# An antibody against a cupin surface

The target, a cupin domain-containing protein from Pseudomonadota, presents a mixed surface of strands and loops. Prolines, a methionine and a leucine offer nonpolar contact, glycines leave backbone accessible, and charged side chains lie close by. A binder has to cover the oily parts without depriving polar groups of water or a partner.

Target sequence: MAIPHTHPGQPVDIAAAVAAGALSATALFKSRDLEVIRLLIPAGKGLPPHRVPGEITVQCVSGQIEIGLDGESAQLAPGQLLYLTGDAMHSVLAITDACALVTIALQAPSTVL

Starting antibody Fv: VH: QVQLVQSGAELKKPGSSVKVSCKASGYTFTDYSMNWVKQAPGQGLEWIGRIKTEDGTTHYNQDFKDKATLTVDKSTNTAYMELSSLRSEDTAVYYCARFLVYFLADWGQGTLVTVSS VL: DIQMTQSPSTLSASVGDRVTITCKASENIYSYLSWYQQKPGKAPKLLIYGASYLHTGVPSRFSGSGSGTDFTLTISSLQPDDFATYYCGQVRRGNYTFGQGTKVEVK

In silico complex, binder last:
Amino acid sequence: MAIPHTHPGQPVDIAAAVAAGALSATALFKSRDLEVIRLLIPAGKGLPPHRVPGEITVQCVSGQIEIGLDGESAQLAPGQLLYLTGDAMHSVLAITDACALVTIALQAPSTVL
Amino acid sequence: QVQLVQSGAELKKPGSSVKVSCKASGYTFTDYSMNWVKQAPGQGLEWIGRIKTEDGTTHYNQDFKDKATLTVDKSTNTAYMELSSLRSEDTAVYYCARFLVYFLADWGQGTLVTVSS
Amino acid sequence: DIQMTQSPSTLSASVGDRVTITCKASENIYSYLSWYQQKPGKAPKLLIYGASYLHTGVPSRFSGSGSGTDFTLTISSLQPDDFATYYCGQVRRGNYTFGQGTKVEVK
Repeated sequence: MAIPHTHPGQPVDIAAAVAAGALSATALFKSRDLEVIRLLIPAGKGLPPHRVPGEITVQCVSGQIEIGLDGESAQLAPGQLLYLTGDAMHSVLAITDACALVTIALQAPSTVL
Repeated sequence: QVQLVQSGAELKKPGSSVKVSCKASGYTFTDYSMNWVKQAPGQGLEWIGRIKTEDGTTHYNQDFKDKATLTVDKSTNTAYMELSSLRSEDTAVYYCARFLVYFLADWGQGTLVTVSS
Repeated sequence: DIQMTQSPSTLSASVGDRVTITCKASENIYSYLSWYQQKPGKAPKLLIYGASYLHTGVPSRFSGSGSGTDFTLTISSLQPDDFATYYCGQVRRGNYTFGQGTKVEVK
């Protein structure tokens, strides 16, 4: 069952059980300036190296996640968050069954004075 | 398309030094670290180190920290490896390779360095 | 440093054979394992990253599996172009380390 996008002011539950076998990426909402995605990642699964134009944050909600960064790695436990600049190459790996919240800053012209 | 073009073969005497170049094209040079790998004749691959092309920060294999010096020139999109105090054991093909988070995605053609009296 | 041990060191095979090469890490590297192919006189070429992701342009007869410490490269039906030396590699603790290589040669 797909989770409908949330609306301004409407709460949405983030935590969910990790289903065996498959990574699940669910957009909780996408606005003009932000996209927020919940990742449910079985242990040993993840996202291969990729990048997005905007800055992102990755917040660990449950389990243990590792973010690969140019030969280094950063481990995230529940309650921890990191951010990445736009176009930074990274990978995601679930060390245990994990839930992560990804926030993507969507690019817009910033010429307002 | 990504290309890494290395400088030509070198014949050197023991005790001298050599500087190998690796010119990058087809991508944003400062977005990726450059790695260097040694392959002695008939042998496997041995990682020398890498350099962050944006700021010049280096990370060396302990076995090479007194042998190799890695540098970059951002204005020409070129990475360099200098080998000092050359000995016969330094005879090898040396590769540069572009680092994509945790793997070596693109490789230069290799530079043969021969050290002989 | 994390040591990578490949088996076998040399493998004789015929066109059409199923070929299996193994790589064992001295400690858990999760799925941060890559496979490289090298032909004589040529630079290594990436085949597989993340233990099982096929690099762009690599034929589908190549596959990778495993996680933790034990990894496998499989060629489902060996072709003439596949006689080469294969290396695994990883970077889990900042240092890149390779297996010693597996030469696949004509039987």

HC and LC mark residues of the antibody's heavy and light chains, each numbered sequentially. All structures and changes in binding described here come from computation, not measurement.

At the start, the third HC loop lies against the target's P49, G71 and M89, while LC tyrosines cover its P48, L93 and I95. Salt bridges join HC D31 to target R51 and LC R92 to target E66. Each mutant is built on the best design so far.

## HC S33V/V101T/Y102T

HC S33 hydrogen-bonds to target D70, and HC Y102 rests on target P49. HC V101 contacts the target's P49, G68, M89 and H90, and forms a backbone hydrogen bond with its G71. Compared with the starting design, this mutant is predicted to lose much affinity.

No reliable bound structure emerges. Removing a hydroxyl, making a nonpolar contact polar and deleting a ring could each contribute.

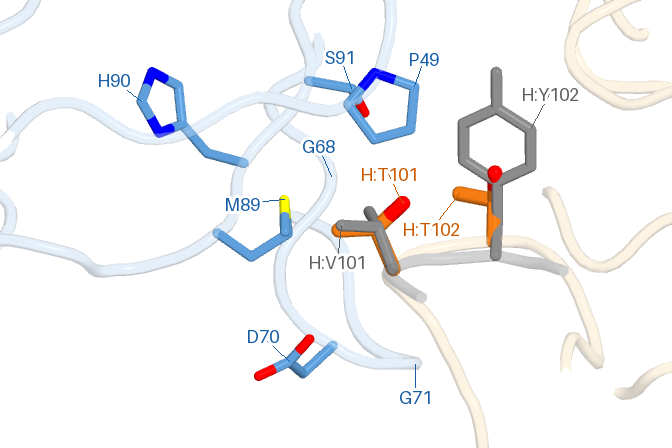
HC V101T/Y102T near target P49, G71 and M89, with old side chains gray, new ones orange and target residues blue. In every panel, a dashed line is a polar contact in that particular model; a bond that most other predictions lack is treated as absent in the text.

## LC G94K

LC G94 only grazes target G71. Applied to the starting design, G94K disfavors binding in the model.

The complex cannot be placed with confidence. The loop may need glycine's flexibility or small size in this setting.

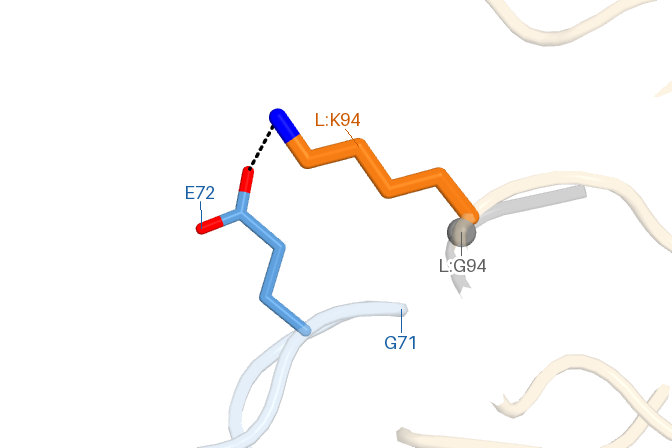
LC G94K beside target G71 and E72.

## HC V101Y

HC V101 sits among the target's P49, G68, M89 and H90. With tyrosine here, predicted binding is sharply down.

There is no dependable structure to inspect, but a phenol ring is probably too large for the space valine fills.

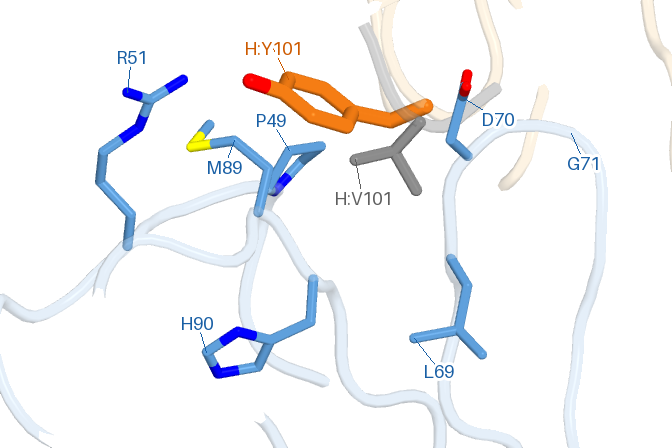
HC V101Y among target P49, D70, G71, M89 and H90.

## LC G94I

This change puts a branched hydrocarbon at the glycine skirting target G71. Once it is introduced, the computed interaction weakens greatly.

The binding geometry is again uncertain. Isoleucine restricts the backbone more than lysine does, which may explain its larger penalty. The starting design stays in place.

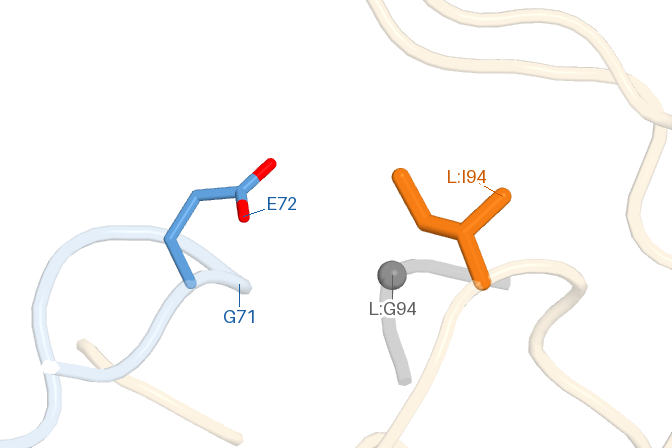
LC G94I near target G71 and E72, with the mutant laid onto the earlier design's pose.

## LC V91L

LC V91 lies against target G71. The model estimates that leucine boosts binding, and V91L is carried forward.

Leucine itself makes no lasting target contact. Instead, HC S33 adds a backbone hydrogen bond to target D70, and HC R50 packs against target G71 and bonds to its backbone. HC D31 loses its salt bridge, while HC V101 loses its backbone bond and its contact with target H90. The benefit seems indirect, perhaps a resettling of the loops.

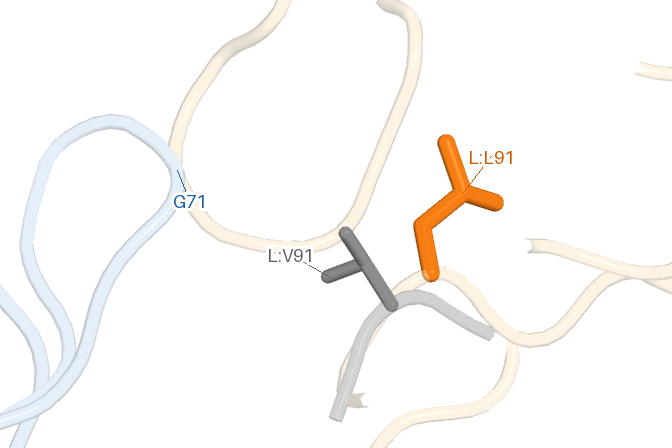
LC V91L and target G71.

## HC D31S/F103Y

HC D31 now only brushes target D70, and HC F103 leans on target P49. If D31S/F103Y is engineered into the antibody, the target is expected to find it a tighter partner. Both changes are kept.

The new residues make the same contacts as the old. Removing a negative charge near target D70 may ease repulsion, but this mutant cannot separate the two effects.

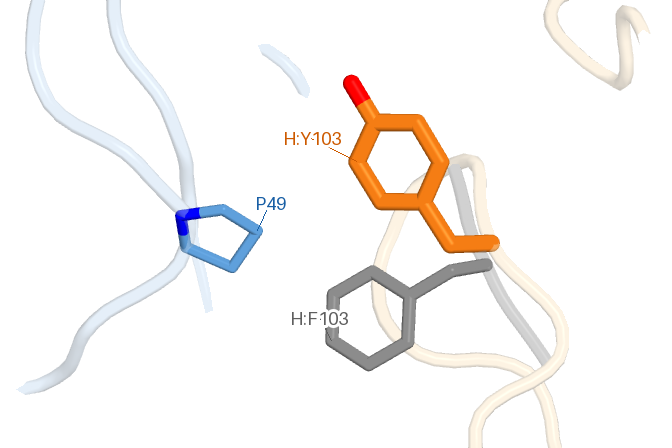
HC F103Y against target P49.

## HC V101L

HC V101 currently touches the target's P49, G68, L69 and M89. Compared with the best design so far, V101L is predicted to reduce affinity.

Leucine keeps these contacts and reaches target H90 and S91 as well. Touching more need not mean fitting better, and the longer side chain probably crowds the site.

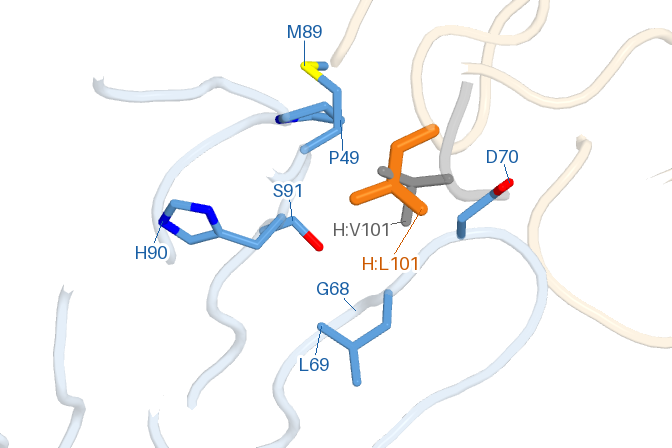
HC V101L among target P49, G68, L69, M89, H90 and S91.

## HC K52E/L100I

HC K52 lies at the fringe of target D70, and HC L100 packs against target M89. Applied together, the changes disfavor computed binding.

Isoleucine still meets M89, glutamate skims target G71, and HC F99 loses its contact with that glycine. Reversing a charge near the target's acidic D70 and E72 is a plausible cause, although isoleucine's shape may also matter.

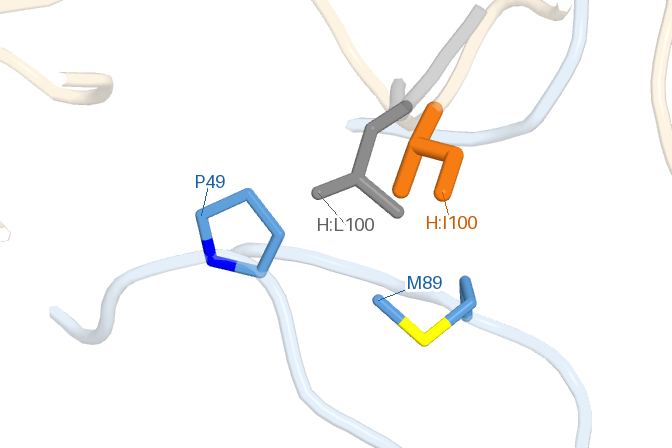
HC L100I near target P49 and M89.

## HC V101Y

Tyrosine now replaces valine in the updated antibody, where HC V101 contacts the target's P49, G68, L69 and M89. Predicted binding falls far below that of the best design so far.

No trustworthy complex results. The changes adopted elsewhere apparently make no room for a ring.

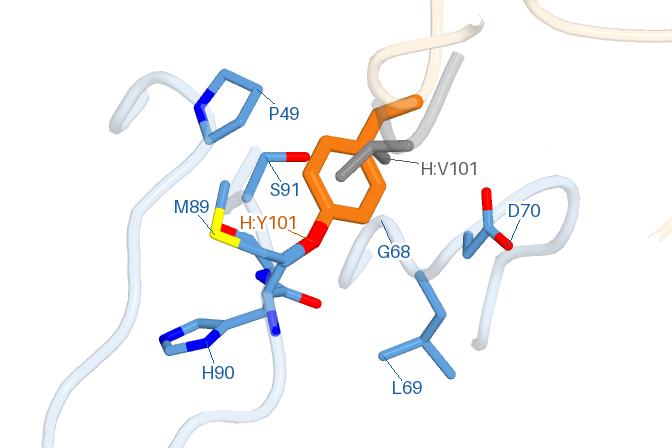
HC V101Y near target P49, G68, L69, M89 and S91.

## HC F99L

HC F99 covers target D70 and G71. Once leucine is introduced, the modelled interaction strengthens, and this mutant becomes the best design so far.

Leucine makes only glancing contact with those residues. However, HC V101 recovers its backbone bond to target G71, LC L91 now touches G71, and HC Y102 shifts from target G68 to P49. Less bulk may let the loop settle closer.

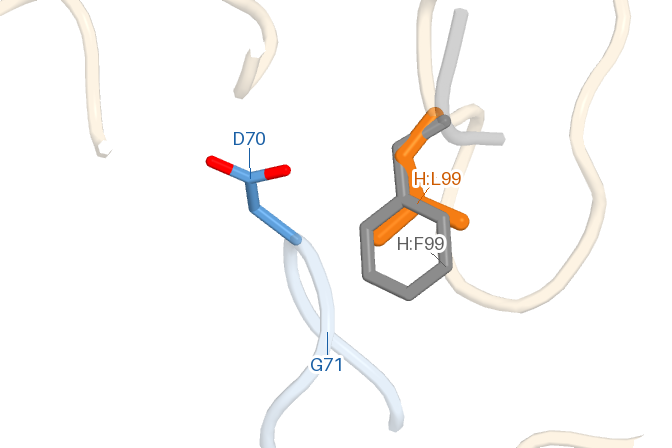
HC F99L beside target D70 and G71.

## LC Y32F

LC Y32 hydrogen-bonds to target E66 and packs against target L93. The model estimates that Y32F leaves binding about the same, so tyrosine stays.

Phenylalanine keeps the L93 contact without the hydrogen bond. That bond may be worth little more than the bonds to water it replaces.

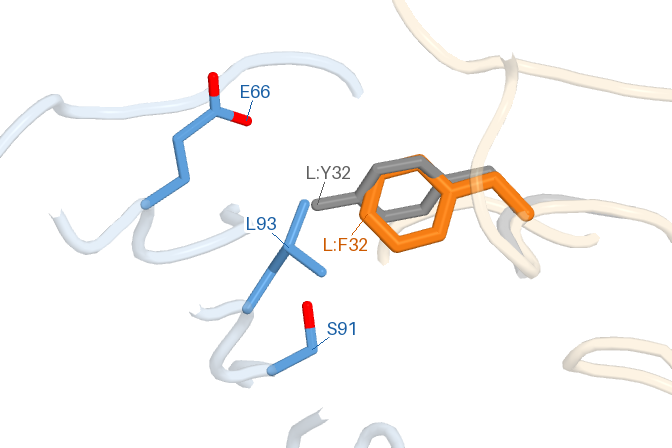
LC Y32F with target E66, S91 and L93.

## HC L100D with LC Y30E

HC L100 contacts target M89, and LC Y30 spreads over the target's G44, L93 and I95. With both made acidic, the antibody is expected to be a much looser partner.

Aspartate scarcely reaches M89, and glutamate finds no stable contact. Carboxylates are costly to strip of water and cover hydrocarbon poorly, so either change could be responsible.

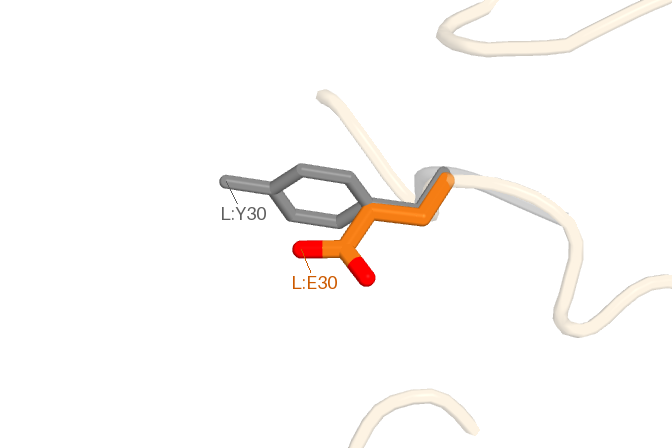
LC Y30E, with the old binder laid onto the new pose and no target residue close enough to draw.

## HC Y103F

HC Y103 rests on target P49. Compared with the best design so far, Y103F is predicted to roughly preserve affinity, and tyrosine is retained.

Either ring covers the proline, so the hydroxyl appears dispensable. This hints that D31S drove the earlier paired gain, though the background has since changed.

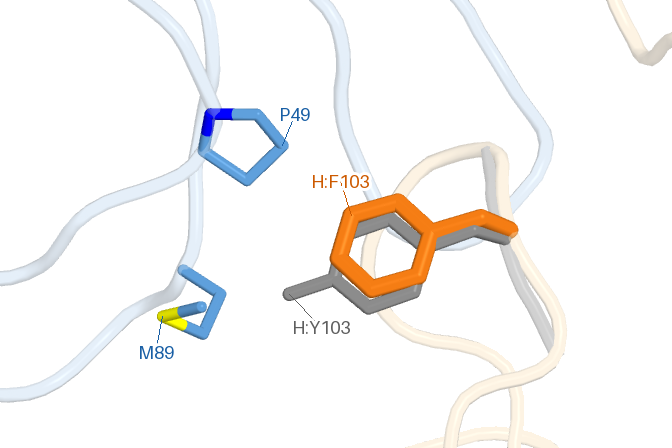
HC Y103F near target P49 and M89.

## HC D55Y with LC G94K/Y96F

HC D55, LC G94 and LC Y96 have no persistent target contact at this stage. Applied together, the changes favor predicted binding, and all three are carried forward.

Only LC K94 reaches the target, lying against its E72. HC K52 gains packing on target D70, as does LC Y32 on target E66, while HC R50 and LC L91 let go of target G71. Adding a positive charge and removing a negative one may suit this acidic loop. Yet G94K alone was unfavorable in the starting design, so its effect probably depends on context, and no single change can be credited.

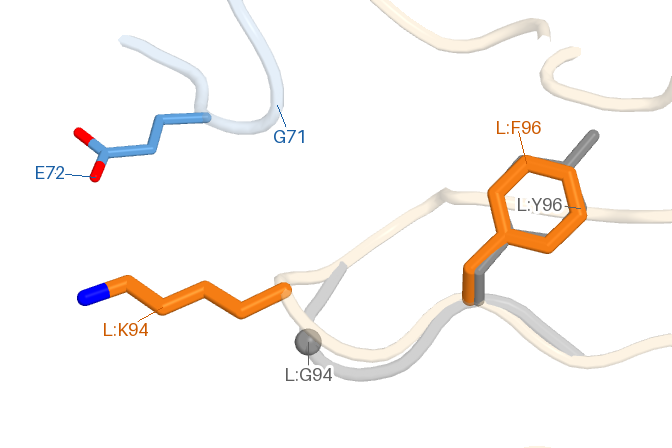
LC G94K/Y96F near target G71 and E72.

## HC L100T

HC L100 lies against target M89. With threonine in its place, computed binding is essentially flat, and leucine stays.

Threonine maintains the contact, suggesting that a small, uncharged side chain is enough here.

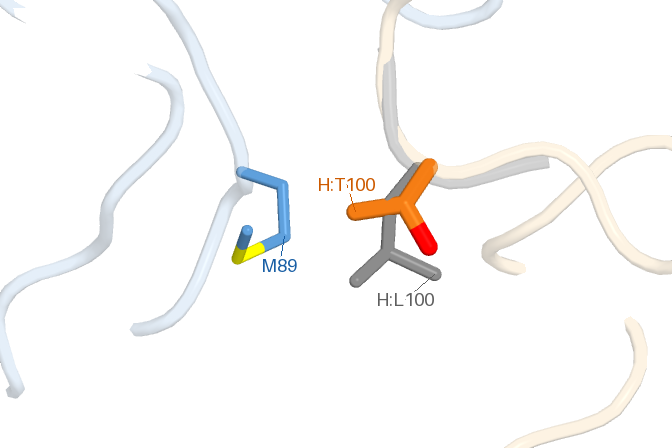
HC L100T and target M89.

## HC L100T with LC H55Q

The same change beside target M89 is paired with one at LC H55, which has no regular target contact. Once both are introduced, the predicted interaction persists at about the same strength, and neither is adopted.

Threonine still touches M89, and glutamine makes no steady contact. HC Y102 leaves target P49 for G68 and hydrogen-bonds to target S73 and the E72 backbone, while HC K52 loses its packing on target D70. These gains and losses may cancel.

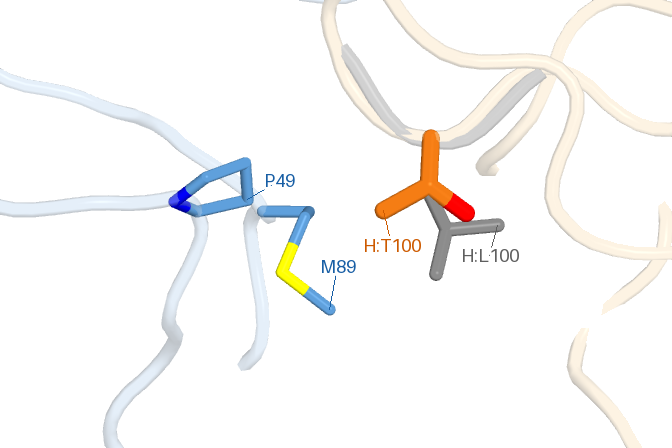
HC L100T near target P49 and M89.

## HC Y102P

HC Y102 packs against target P49. The model estimates that proline greatly diminishes binding.

No convincing bound arrangement is found. Proline removes both the aromatic ring and a backbone NH, and could distort the loop next to HC V101.

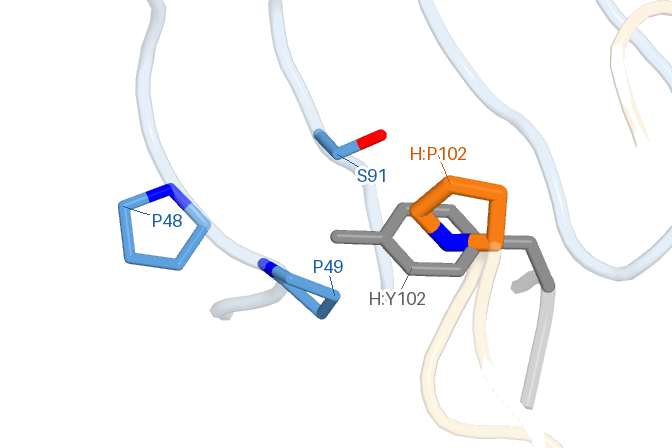
HC Y102P near target P48, P49 and S91.

## HC K52R/V101T/Y102T

HC K52 packs against target D70, hydrogen-bonds to its backbone and forms a salt bridge with target E72. HC V101 nestles among the target's P49, G68, L69, M89 and H90, bonded to the G71 backbone, and HC Y102 covers P49. With these three replaced, the antibody is expected to be a far looser partner.

The complex is too uncertain to interpret. Arginine preserves the charge, and V101T/Y102T also featured in an earlier steep decline, so suspicion falls on that pair, although it is never tested alone.

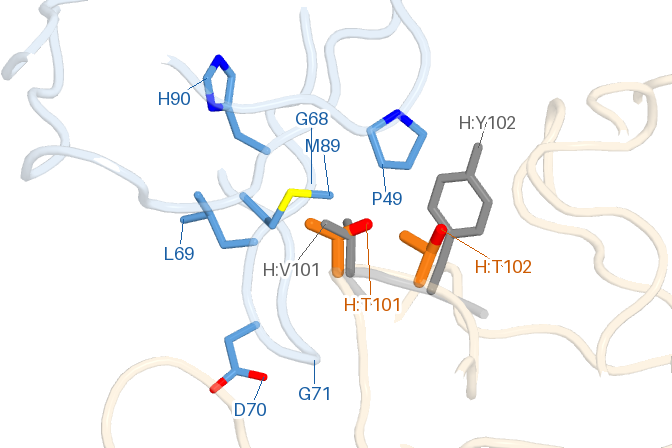
HC V101T/Y102T near target P49, G68, G71, M89 and H90.

## The resulting antibody

The best design overall carries HC D31S/D55Y/F99L/F103Y and LC V91L/G94K/Y96F. It is predicted to bind far better than the start, with a confidently modelled interface.

Final sequence: VH: QVQLVQSGAELKKPGSSVKVSCKASGYTFTSYSMNWVKQAPGQGLEWIGRIKTEYGTTHYNQDFKDKATLTVDKSTNTAYMELSSLRSEDTAVYYCARLLVYYLADWGQGTLVTVSS VL: DIQMTQSPSTLSASVGDRVTITCKASENIYSYLSWYQQKPGKAPKLLIYGASYLHTGVPSRFSGSGSGTDFTLTISSLQPDDFATYYCGQLRRKNFTFGQGTKVEVK

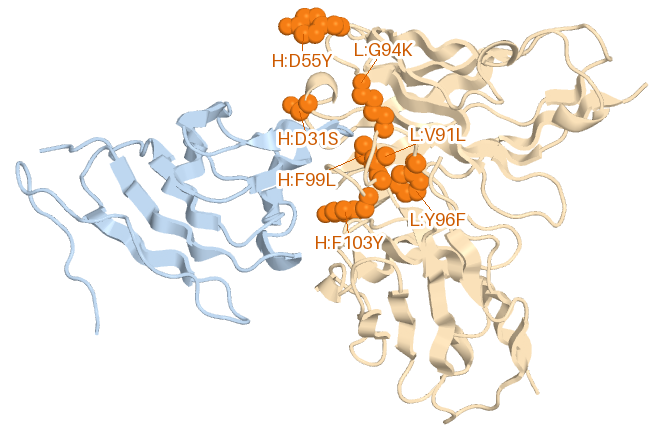
The whole final complex, with the target pale blue, the binder pale orange and side chains that differ from the start as orange spheres.

## What this target wants from a binder

At the center, the predictions favor a compact nonpolar residue. Valine at HC 101 fits between the target's P49 and M89 while bonding to its G71 backbone, and larger replacements fare worse. Nearby, leucine is preferred to phenylalanine at HC 99 and to valine at LC 91, apparently through indirect effects.

Around this center, the favored design lays aromatic rings on nonpolar surface. HC Y102, HC Y103, LC Y49 and LC Y53 cover the target's P48 and P49, LC Y30 and LC Y32 cover its L93 and I95, and HC Y32 meets its M89. The hydroxyls at HC 103 and LC 32 appear optional, and HC 100 accepts leucine or threonine.

The target's acidic E66, D70 and E72 are met by hydrogen-bond donors and positive charges: HC S33, HC K52, LC R92 and, in the final context, LC K94.

The predictions argue against extra bulk at HC 101, proline at HC 102 and isoleucine at LC 94. With less certainty, because these changes come only in combination, they also discourage paired threonines at HC 101 and 102, and new carboxylates facing either the acidic loop or the nonpolar patches.